Designing a minibinder against a desulfoferrodoxin from Oscillospiraceae

The target is a desulfoferrodoxin, a member of a family of small iron-containing proteins; the sequence here may be one domain of it. Every structure and every binding outcome below is computed, not measured.

Target sequence: MRQTKESLQFLTSDQCPGFAIVPWGLDAPLMCCGQQLQKLVPGQVDAAVEKHQPVVLRQDDTVTVEVGQNHHPMGEEHLIDWVFLQTDCGGHYHLLTAQSQPVCQFVLAPGESPVAVYAHCNLHGLWRQDI

The binder is a 63-residue minibinder with five strands.

Starting design: QYELKNRGRTARAVVFLNRNGELAFVILIPMPDKDDERSGRFRFYEDDDDELYLELEISLKKR

Backbone model:
């Protein structure tokens, strides 16, 4: 499962709303509407860590995520728009809006182990917290 | 290179065959329209014949 952490990719494009999750790698670029999708790299954008680094708490089968230690603002032009929990057998996602708080919970299936949490800011990119 | 045509309004999977003969999966997640918070999950598993399966579950809000 360590290969899953290193091989997991998130891809985006300015021309296509939404994003793509690649649990393990493709051997060639992925195109949408004539454009190559761009890989999000965690921590690539220099921004406030206390507002972007996910904070993770696990209690039994529930994984609670807050983004970040100081909650990130949530507005239509600047927000945490999604959170993804990577597990040993797949993943869970939560799509957020300006009406959301930057907080969500995931419920693990029996035998499912969490690996990492990713949070995405529409202005400040992708952030990762290993579990 | 691989080409996507993103016309769906819900999460879905597209399967590609790599040059080494292995399958690769792409999970396409649309962003919500306005105030529709959404969630989902996916899981890979194998059966008794070592066939690989993808399970995709989506939670939708009524609006």
């Amino acid at each position: 499962m360590r290969q899953t952490k290193e091989s997991l990719q998130f891809l985006t494009s300015d021309q296509c709303p939404g994003f793509a999750i690649v649990p393990w790698g493709l051997d060639a670029p992925l195109m949408c509407c004539g454009q190559q999708l761009q890989k999000l790299v965690p921590g690539q954008v220099d921004a406030a860590v206390e507002k972007h680094q996910p904070v993770v708490l696990r209690q039994d089968d529930t994984v609670t995520v807050e983004v970040g230690q100081n909650h990130h603002p949530m507005g239509e032009e600047h927000l945490i728009d999604w959170v993804f929990l990577q597990t040993d057998c797949g993943g869970h996602y939560h799509l957020l809006t300006a009406q959301s708080q930057p907080v969500c919970q995931f419920v693990l299936a029996p035998g499912e182990s969490p690996v990492a949490v990713y949070a995405h800011c529409n202005l400040h990119g992708l952030w990762r917290q290993d579990i | 290179q691989y080409e996507l045509k993103n016309r769906g309004r819900t999460a879905r999977a597209v399967v590609f065959l790599n040059r080494n003969g292995e399958l690769a999966f792409v999970i396409l997640i649309p962003m919500p329209d306005k105030d529709d918070e959404r969630s989902g999950r996916f899981r890979f598993y194998e059966d008794d014949d070592d066939e690989l399966y993808l399970e995709l579950e989506i939670s939708l809000k009524k609006r």

The starting design lies against the target largely strand to strand. Binder strand 1 pairs through its backbone with the target's Pro29 and Met31, strand 3 with Phe19 and Ile21, and strand 4 with Cys89, Gly91, Tyr93 and Leu95. Side chains fill in around this frame. Binder Phe16 and Val26 pack on the target's Leu26 and Leu30, Ile29 packs on Phe19, Ile21, Tyr93 and Leu95, and Phe42 settles among Ile21, Pro23, Phe84, Gly90 and Gly91. At one edge, binder Arg19 forms a salt bridge with the target's Asp27. In each round below, replacements are made in the parent sequence, meaning the best design so far.

1. The replacements are D35P and F42N. Binder Asp35 sits in a loop and has no lasting contact with the target. Phe42, on strand 4, packs against the target's Ile21, Pro23, Phe84 and the glycines at 90 and 91, and its backbone pairs with Gly91. The pair is computed to be strongly unfavorable, so the parent sequence stays as it was. The model finds no reliable placement for the variant, so its new contacts cannot be read. A likely factor is that Asn is smaller and more polar than the aromatic ring it replaces, though D35P may share the blame.

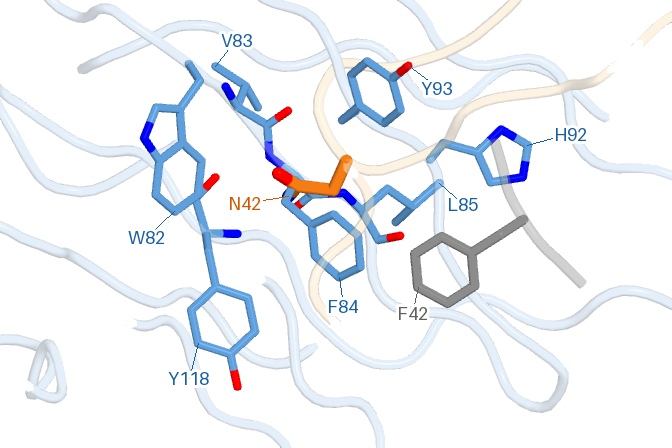
F42N laid onto the earlier design's pose, with the old side chain in gray, the new one in orange and target residues including Phe84, His92 and Tyr93 in blue. In every panel, a dashed line is a polar contact in that particular model; the text counts only contacts that most of the models share.

2. Next come A11R and R41L. Binder Ala11, in a loop, only grazes the target's Tyr93, while Arg41 on strand 4 packs on His92. Predicted affinity is essentially unchanged, and the parent sequence is kept. Leu41 still packs on His92, and Arg11 finds no stable partner. Elsewhere the salt bridge from binder Arg19 to the target's Asp27 disappears. Covering His92 probably does not require a charge.

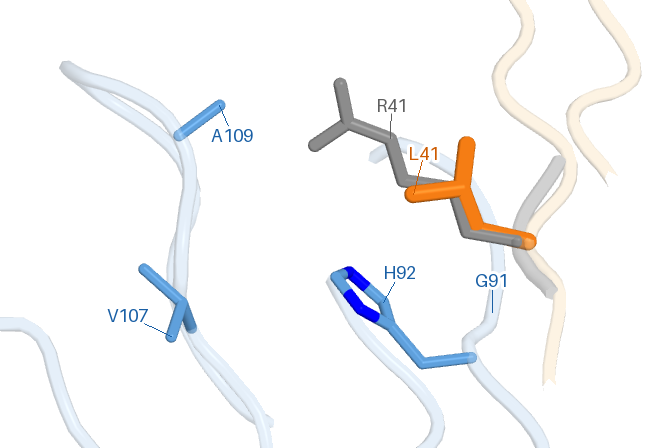
R41L beside the target's Gly91, His92, Val107 and Ala109.

3. This round combines R19K and R41A. Binder Arg19 grips the target's Asp27 with a salt bridge, a side-chain hydrogen bond to its backbone and a hydrogen bond from Arg19's own backbone; Arg41 again packs on His92. In silico, the variant performs about as well as the parent sequence, which is retained. Lys19 still packs on Asp27 but loses the salt bridge and both hydrogen bonds, and even the small Ala41 touches His92. The contacts do not show why losing so much at Asp27 costs so little.

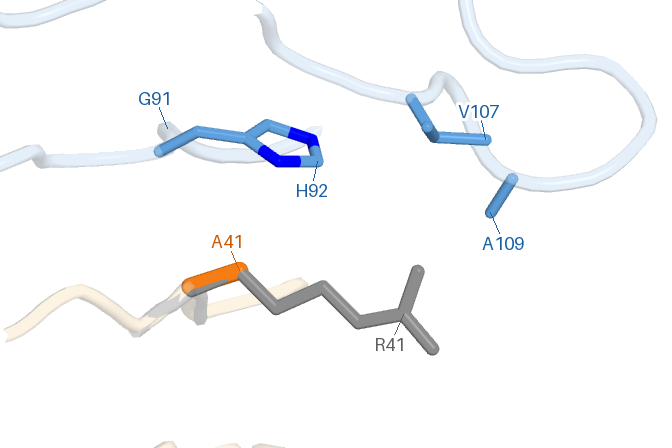
R41A beside the target's Gly91, His92, Val107 and Ala109.

4. E3D and G40N are introduced together. Binder Glu3, on strand 1, packs on the target's Met31. Gly40, on strand 4, has no side chain and pairs through its backbone with Tyr93. The variant is expected to be a much weaker binder, and the parent sequence carries on. No trustworthy pose emerges, so neither new residue can be placed. One plausible reason is that Asn puts a bulkier side chain where the strand had only glycine, but E3D cannot be ruled out.

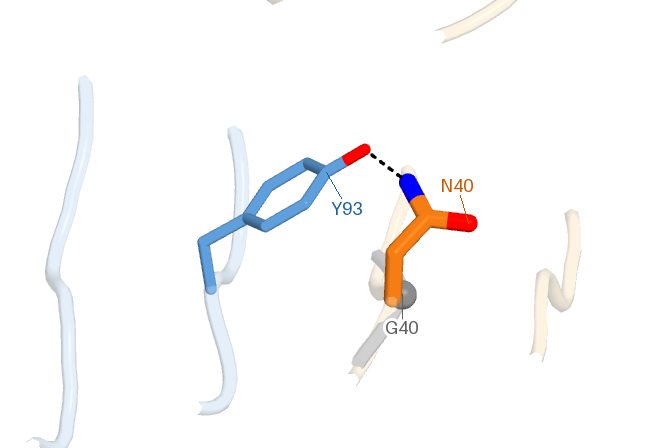
G40N beside the target's Tyr93.

5. Two neighbors on strand 1 change: E3L and L4N. Binder Glu3 packs on the target's Met31; Leu4 packs on Leu30 and pairs with Met31 through its backbone. Predicted affinity decreases, and the parent sequence is unchanged. Leu3 makes only slight contact with Leu30 and Met31, and Asn4 keeps no steady contact at all. Binder Tyr2 also loses its hydrogen bond to Asp27, although Lys34 gains a salt bridge with the target's Glu76. Polar Asn is probably a poor stand-in for Leu beside Leu30.

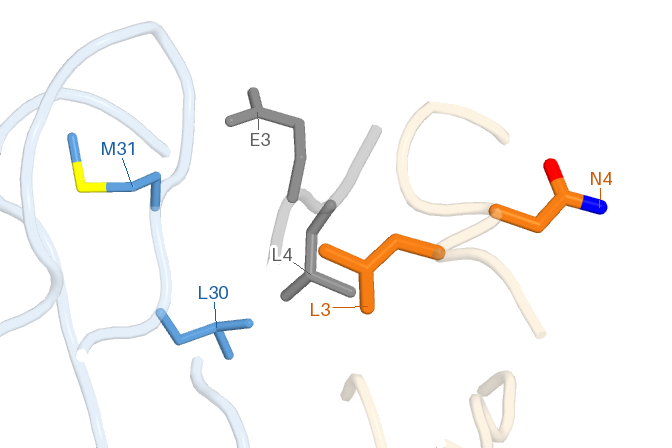
E3L and L4N near the target's Leu30 and Met31, with the old binder laid onto the new pose.

6. The replacements A11V and E37N both fall where the parent sequence has only light contact: binder Ala11 brushes the target's Tyr93, and Glu37 on strand 4 brushes Leu95. The variant underperforms in silico and is not carried forward. Its pose is too uncertain to assign contacts, and the faint contacts of the old residues do not explain the drop.

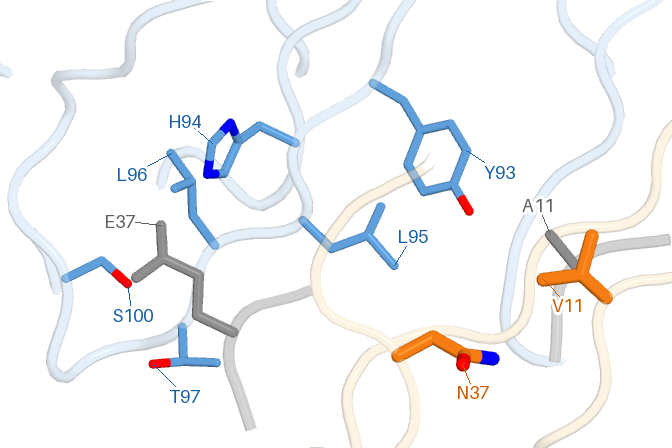
A11V and E37N laid onto the earlier design's pose, near target residues including Tyr93, Leu95 and Ser100.

7. Here R38Q is paired with S39T, both on strand 4. Binder Arg38 pairs with the target's Leu95 through its backbone, and Ser39 packs on His94. The outcome is neutral, with predicted affinity holding level, so the parent sequence stays. Gln38 keeps the backbone pairing, packs on Tyr93 and Leu95, and adds a hydrogen bond to Tyr93; Thr39 still packs on His94. Small losses elsewhere, including binder Phe16's contact with Leu30, may offset the gain.

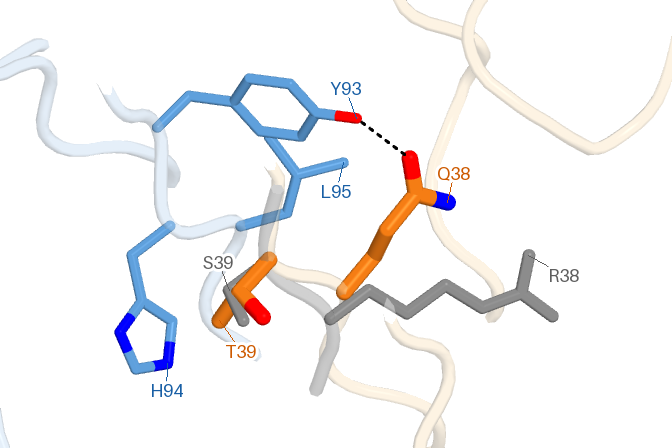
R38Q and S39T beside the target's Tyr93, His94 and Leu95.

8. L4Y and I29K alter two apolar positions. Binder Leu4 packs on the target's Leu30, and Ile29, on strand 3, packs on Phe19, Ile21, Tyr93 and Leu95; both also pair through their backbones. Predicted affinity decreases sharply, leaving the parent sequence in place. The model does not settle on a dependable pose. Placing a charged Lys among those apolar and aromatic residues is a likely problem, though L4Y changes at the same time.

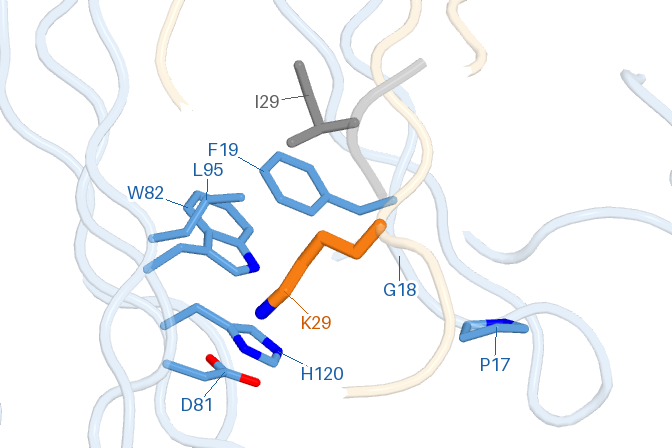
I29K laid onto the earlier design's pose, near target residues including Phe19, Trp82 and Leu95.

9. In this round A24R joins R63Q. Binder Ala24, on strand 3, packs on the target's Leu26, while Arg63, at the chain's end, has no steady contact. The variant outperforms the parent sequence in silico and replaces it, so Arg24 and Gln63 are carried forward. Arg24 packs on both Trp24 and Leu26; Gln63 still touches nothing consistently. Arg's longer side chain probably helps by covering more of the target, although binder Asn18 loses its contacts with Asp27.

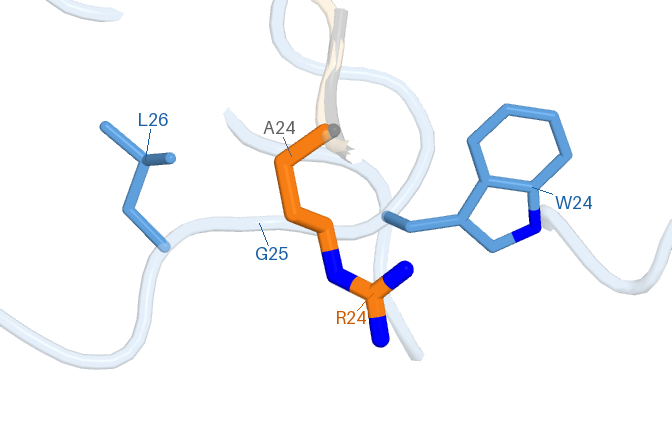
A24R beside the target's Trp24, Gly25 and Leu26.

10. D35N and S39V are tested on the new parent sequence. Binder Asp35 has no stable contact, and Ser39 packs on the target's His94. Predicted affinity barely moves, and neither replacement is kept. Asn35 lightly touches Thr97 and Gln99, Val39 packs on His94 as Ser did, and binder Glu37 picks up a hydrogen bond to His94. Contact with His94 seems to tolerate either a polar or an apolar side chain here.

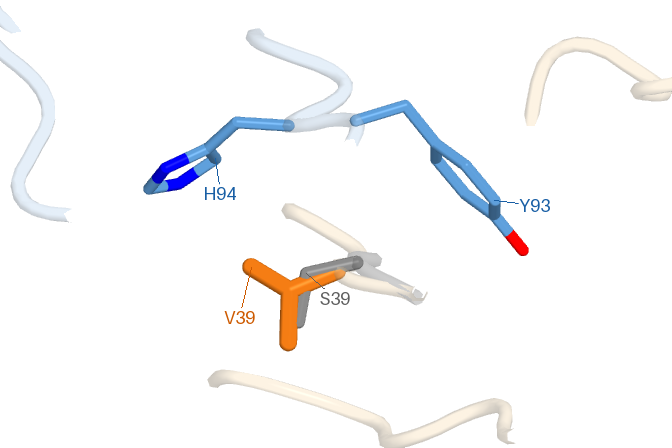
S39V beside the target's Tyr93 and His94.

11. E37L and R38Q are adjacent on strand 4. In the current parent sequence, binder Glu37 packs on the target's Leu96 and hydrogen-bonds to Ser100, while Arg38 packs on Leu95 and pairs with it through the backbone. The variant is expected to be a stronger binder, and both replacements are carried forward. Leu37 only skims Leu95 and Thr97. Gln38 packs on Tyr93 and Leu95 and hydrogen-bonds to Tyr93, yet it made those same contacts in round 7 without a gain. The source of the improvement therefore stays open.

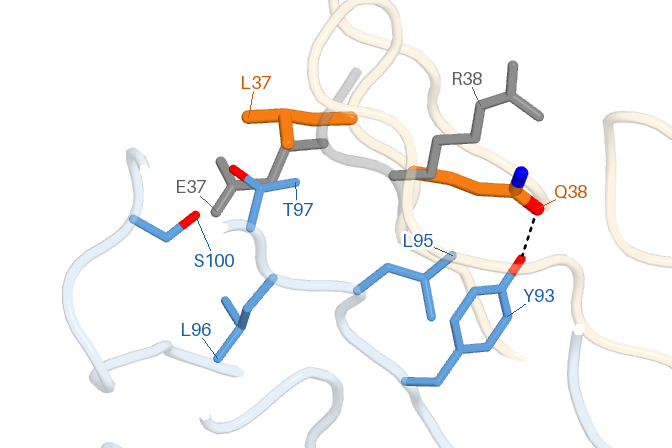
E37L and R38Q near the target's Tyr93, Leu95, Leu96, Thr97 and Ser100.

12. I29V and M31R come next. Binder Ile29 packs on the target's Phe19, Ile21, Tyr93 and Leu95, and the binder's own Met31, in a loop, packs on Pro17. The result is computed to be neither favorable nor unfavorable, and the parent sequence stands. Val29 retains every contact Ile made, and Arg31 still packs on Pro17. Val is only slightly smaller than Ile and equally apolar, which may be why the swap is tolerated.

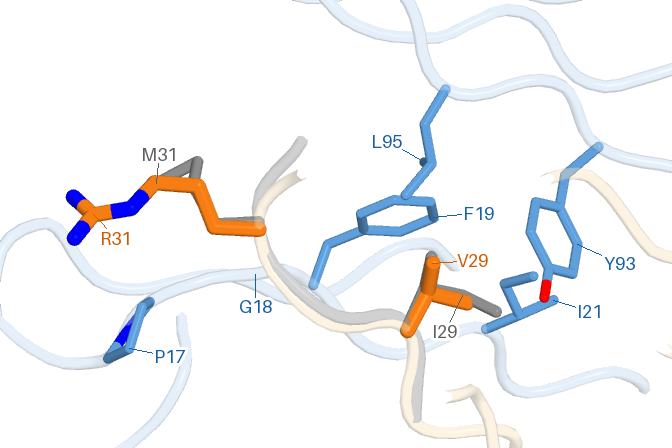
I29V and M31R near target residues including Pro17, Phe19, Tyr93 and Leu95.

13. M31R returns, now with I58V. Binder Met31 packs on the target's Pro17; Ile58, on strand 5, barely reaches Tyr93. The variant is expected to be a far weaker binder, and the parent sequence is retained. No contacts can be assigned with confidence. Because M31R did no evident harm in round 12, suspicion falls on I58V, but the contacts do not explain so large a drop.

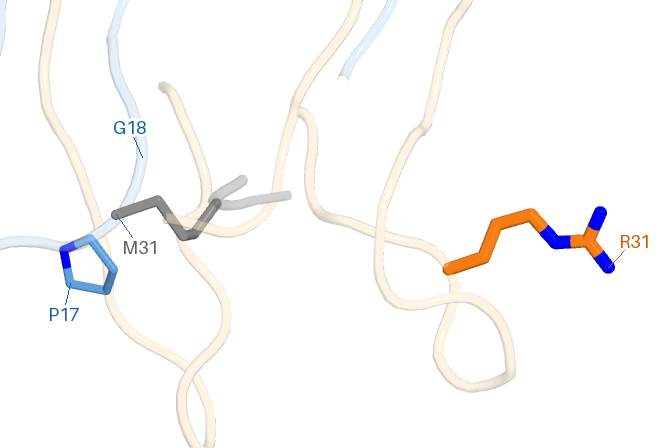
M31R laid onto the earlier design's pose, beside the target's Pro17 and Gly18.

14. E3D is combined with F42E. Binder Glu3 packs on the target's Met31, and Phe42 packs on Ile21, Phe84, Gly90 and Gly91 while pairing with Gly91 through its backbone. The pair underperforms severely in silico and is dropped. Once more the predicted pose is unreliable. A charged Glu probably suits this largely apolar surface badly, though E3D may contribute.

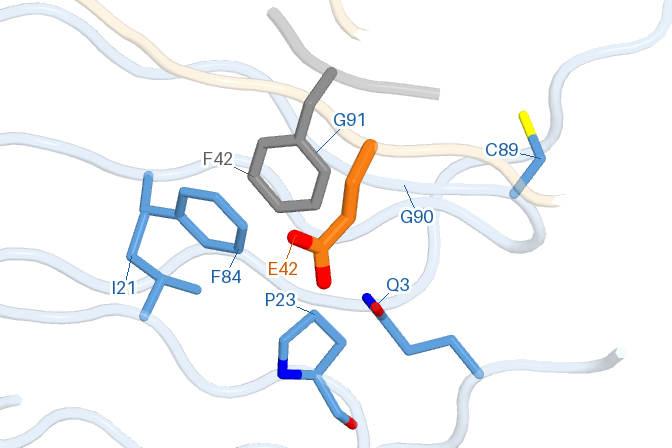
F42E laid onto the earlier design's pose, near target residues including Ile21, Phe84 and Gly91.

15. This time M31R is accompanied by D36Y. Binder Met31 packs on the target's Pro17, and Asp36, on strand 4, has no lasting target contact. The combination is computed to be favorable, and Arg31 and Tyr36 both enter the parent sequence. Arg31 packs on Pro17 just as Met did, and Tyr36 still has no steady partner on the target. The contacts offer no explanation for the gain.

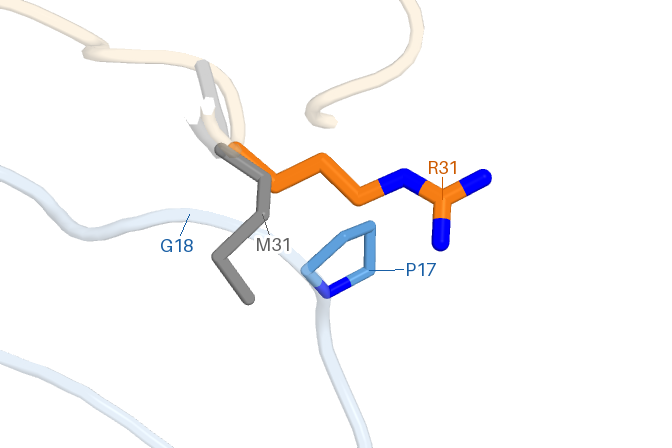
M31R beside the target's Pro17 and Gly18.

16. R31L and G40A are made together. Binder Arg31 packs on the target's Pro17, and Gly40 pairs through its backbone with Tyr93. Predicted affinity decreases, so Arg31 and Gly40 remain. Leu31 packs on Pro17 and Gly18, and Ala40 preserves the backbone pairing, but binder Ala11 and Gln38 lose contacts with Tyr93. Ala's added bulk at position 40 may disturb this area, though R31L is not excluded as a cause.

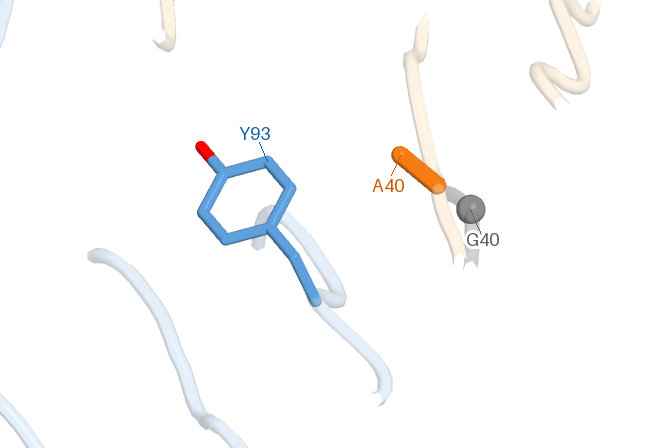
G40A beside the target's Tyr93.

17. The replacements are N6M and P32A. Binder Asn6, in a loop, uses its side chain to hydrogen-bond to the backbone of the target's Pro17; Pro32 lightly touches Asp81, Leu95, Leu96 and Thr97. The variant is expected to be a much weaker binder, and the parent sequence is kept. Met6 packs on the target's Cys32 instead, and Ala32 has no stable contact. Losing Asn6's hydrogen bond is a plausible cause, since apolar Met cannot readily replace it, but P32A is not separated from it.

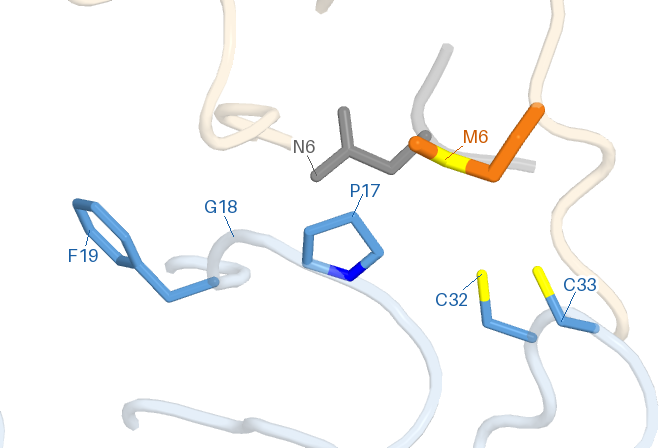
N6M near the target's Pro17, Gly18, Phe19, Cys32 and Cys33.

The best design is thus the parent sequence left by round 15. It differs from the start by A24R, M31R, D36Y, E37L, R38Q and R63Q, and is expected to be a far stronger binder than the starting design.

Final design: QYELKNRGRTARAVVFLNRNGELRFVILIPRPDKDYLQSGRFRFYEDDDDELYLELEISLKKQ

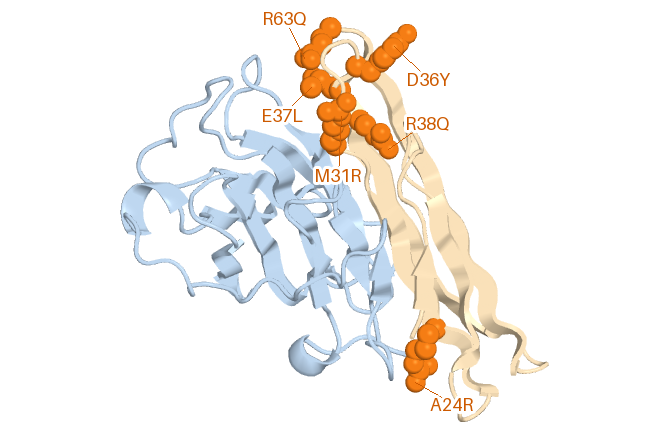
The whole final complex, with the target in pale blue, the binder in pale orange and the side chains that differ from the start as orange spheres.

What this target wants from a binder, as far as the predictions show, is a strand-paired frame with apolar side chains at its center. They favor keeping Phe42 against the target's Ile21, Phe84 and the glycines at 90 and 91; both polar replacements there came with sharp losses. They also favor a branched apolar residue at position 29, where Val was tolerated and Lys accompanied a collapse. Leu4 looks worth keeping beside Leu30, and Gly40 beside Tyr93, since every variant changing either fared worse. Asn6, with its hydrogen bond to Pro17's backbone, also merits protection. Each of these losses came with a second replacement, so the blame remains shared.

Around this core, the predictions favor a long side chain such as Arg at position 24, reaching Trp24 and Leu26, and Gln at position 38, able to meet Tyr93. Arg31, Tyr36 and Leu37 belong to the best design, but their separate value is unproven. Positions 39 and 41 appear forgiving: small or apolar residues still cover His94 and His92. Lys at position 19 also cost little, despite weaker contacts with Asp27.

What the predictions advise against is polarity or charge at positions 29 and 42, and added bulk at position 40. Caution also extends to Glu3 and Ile58: their contacts are modest, yet every variant that changed either one fared worse.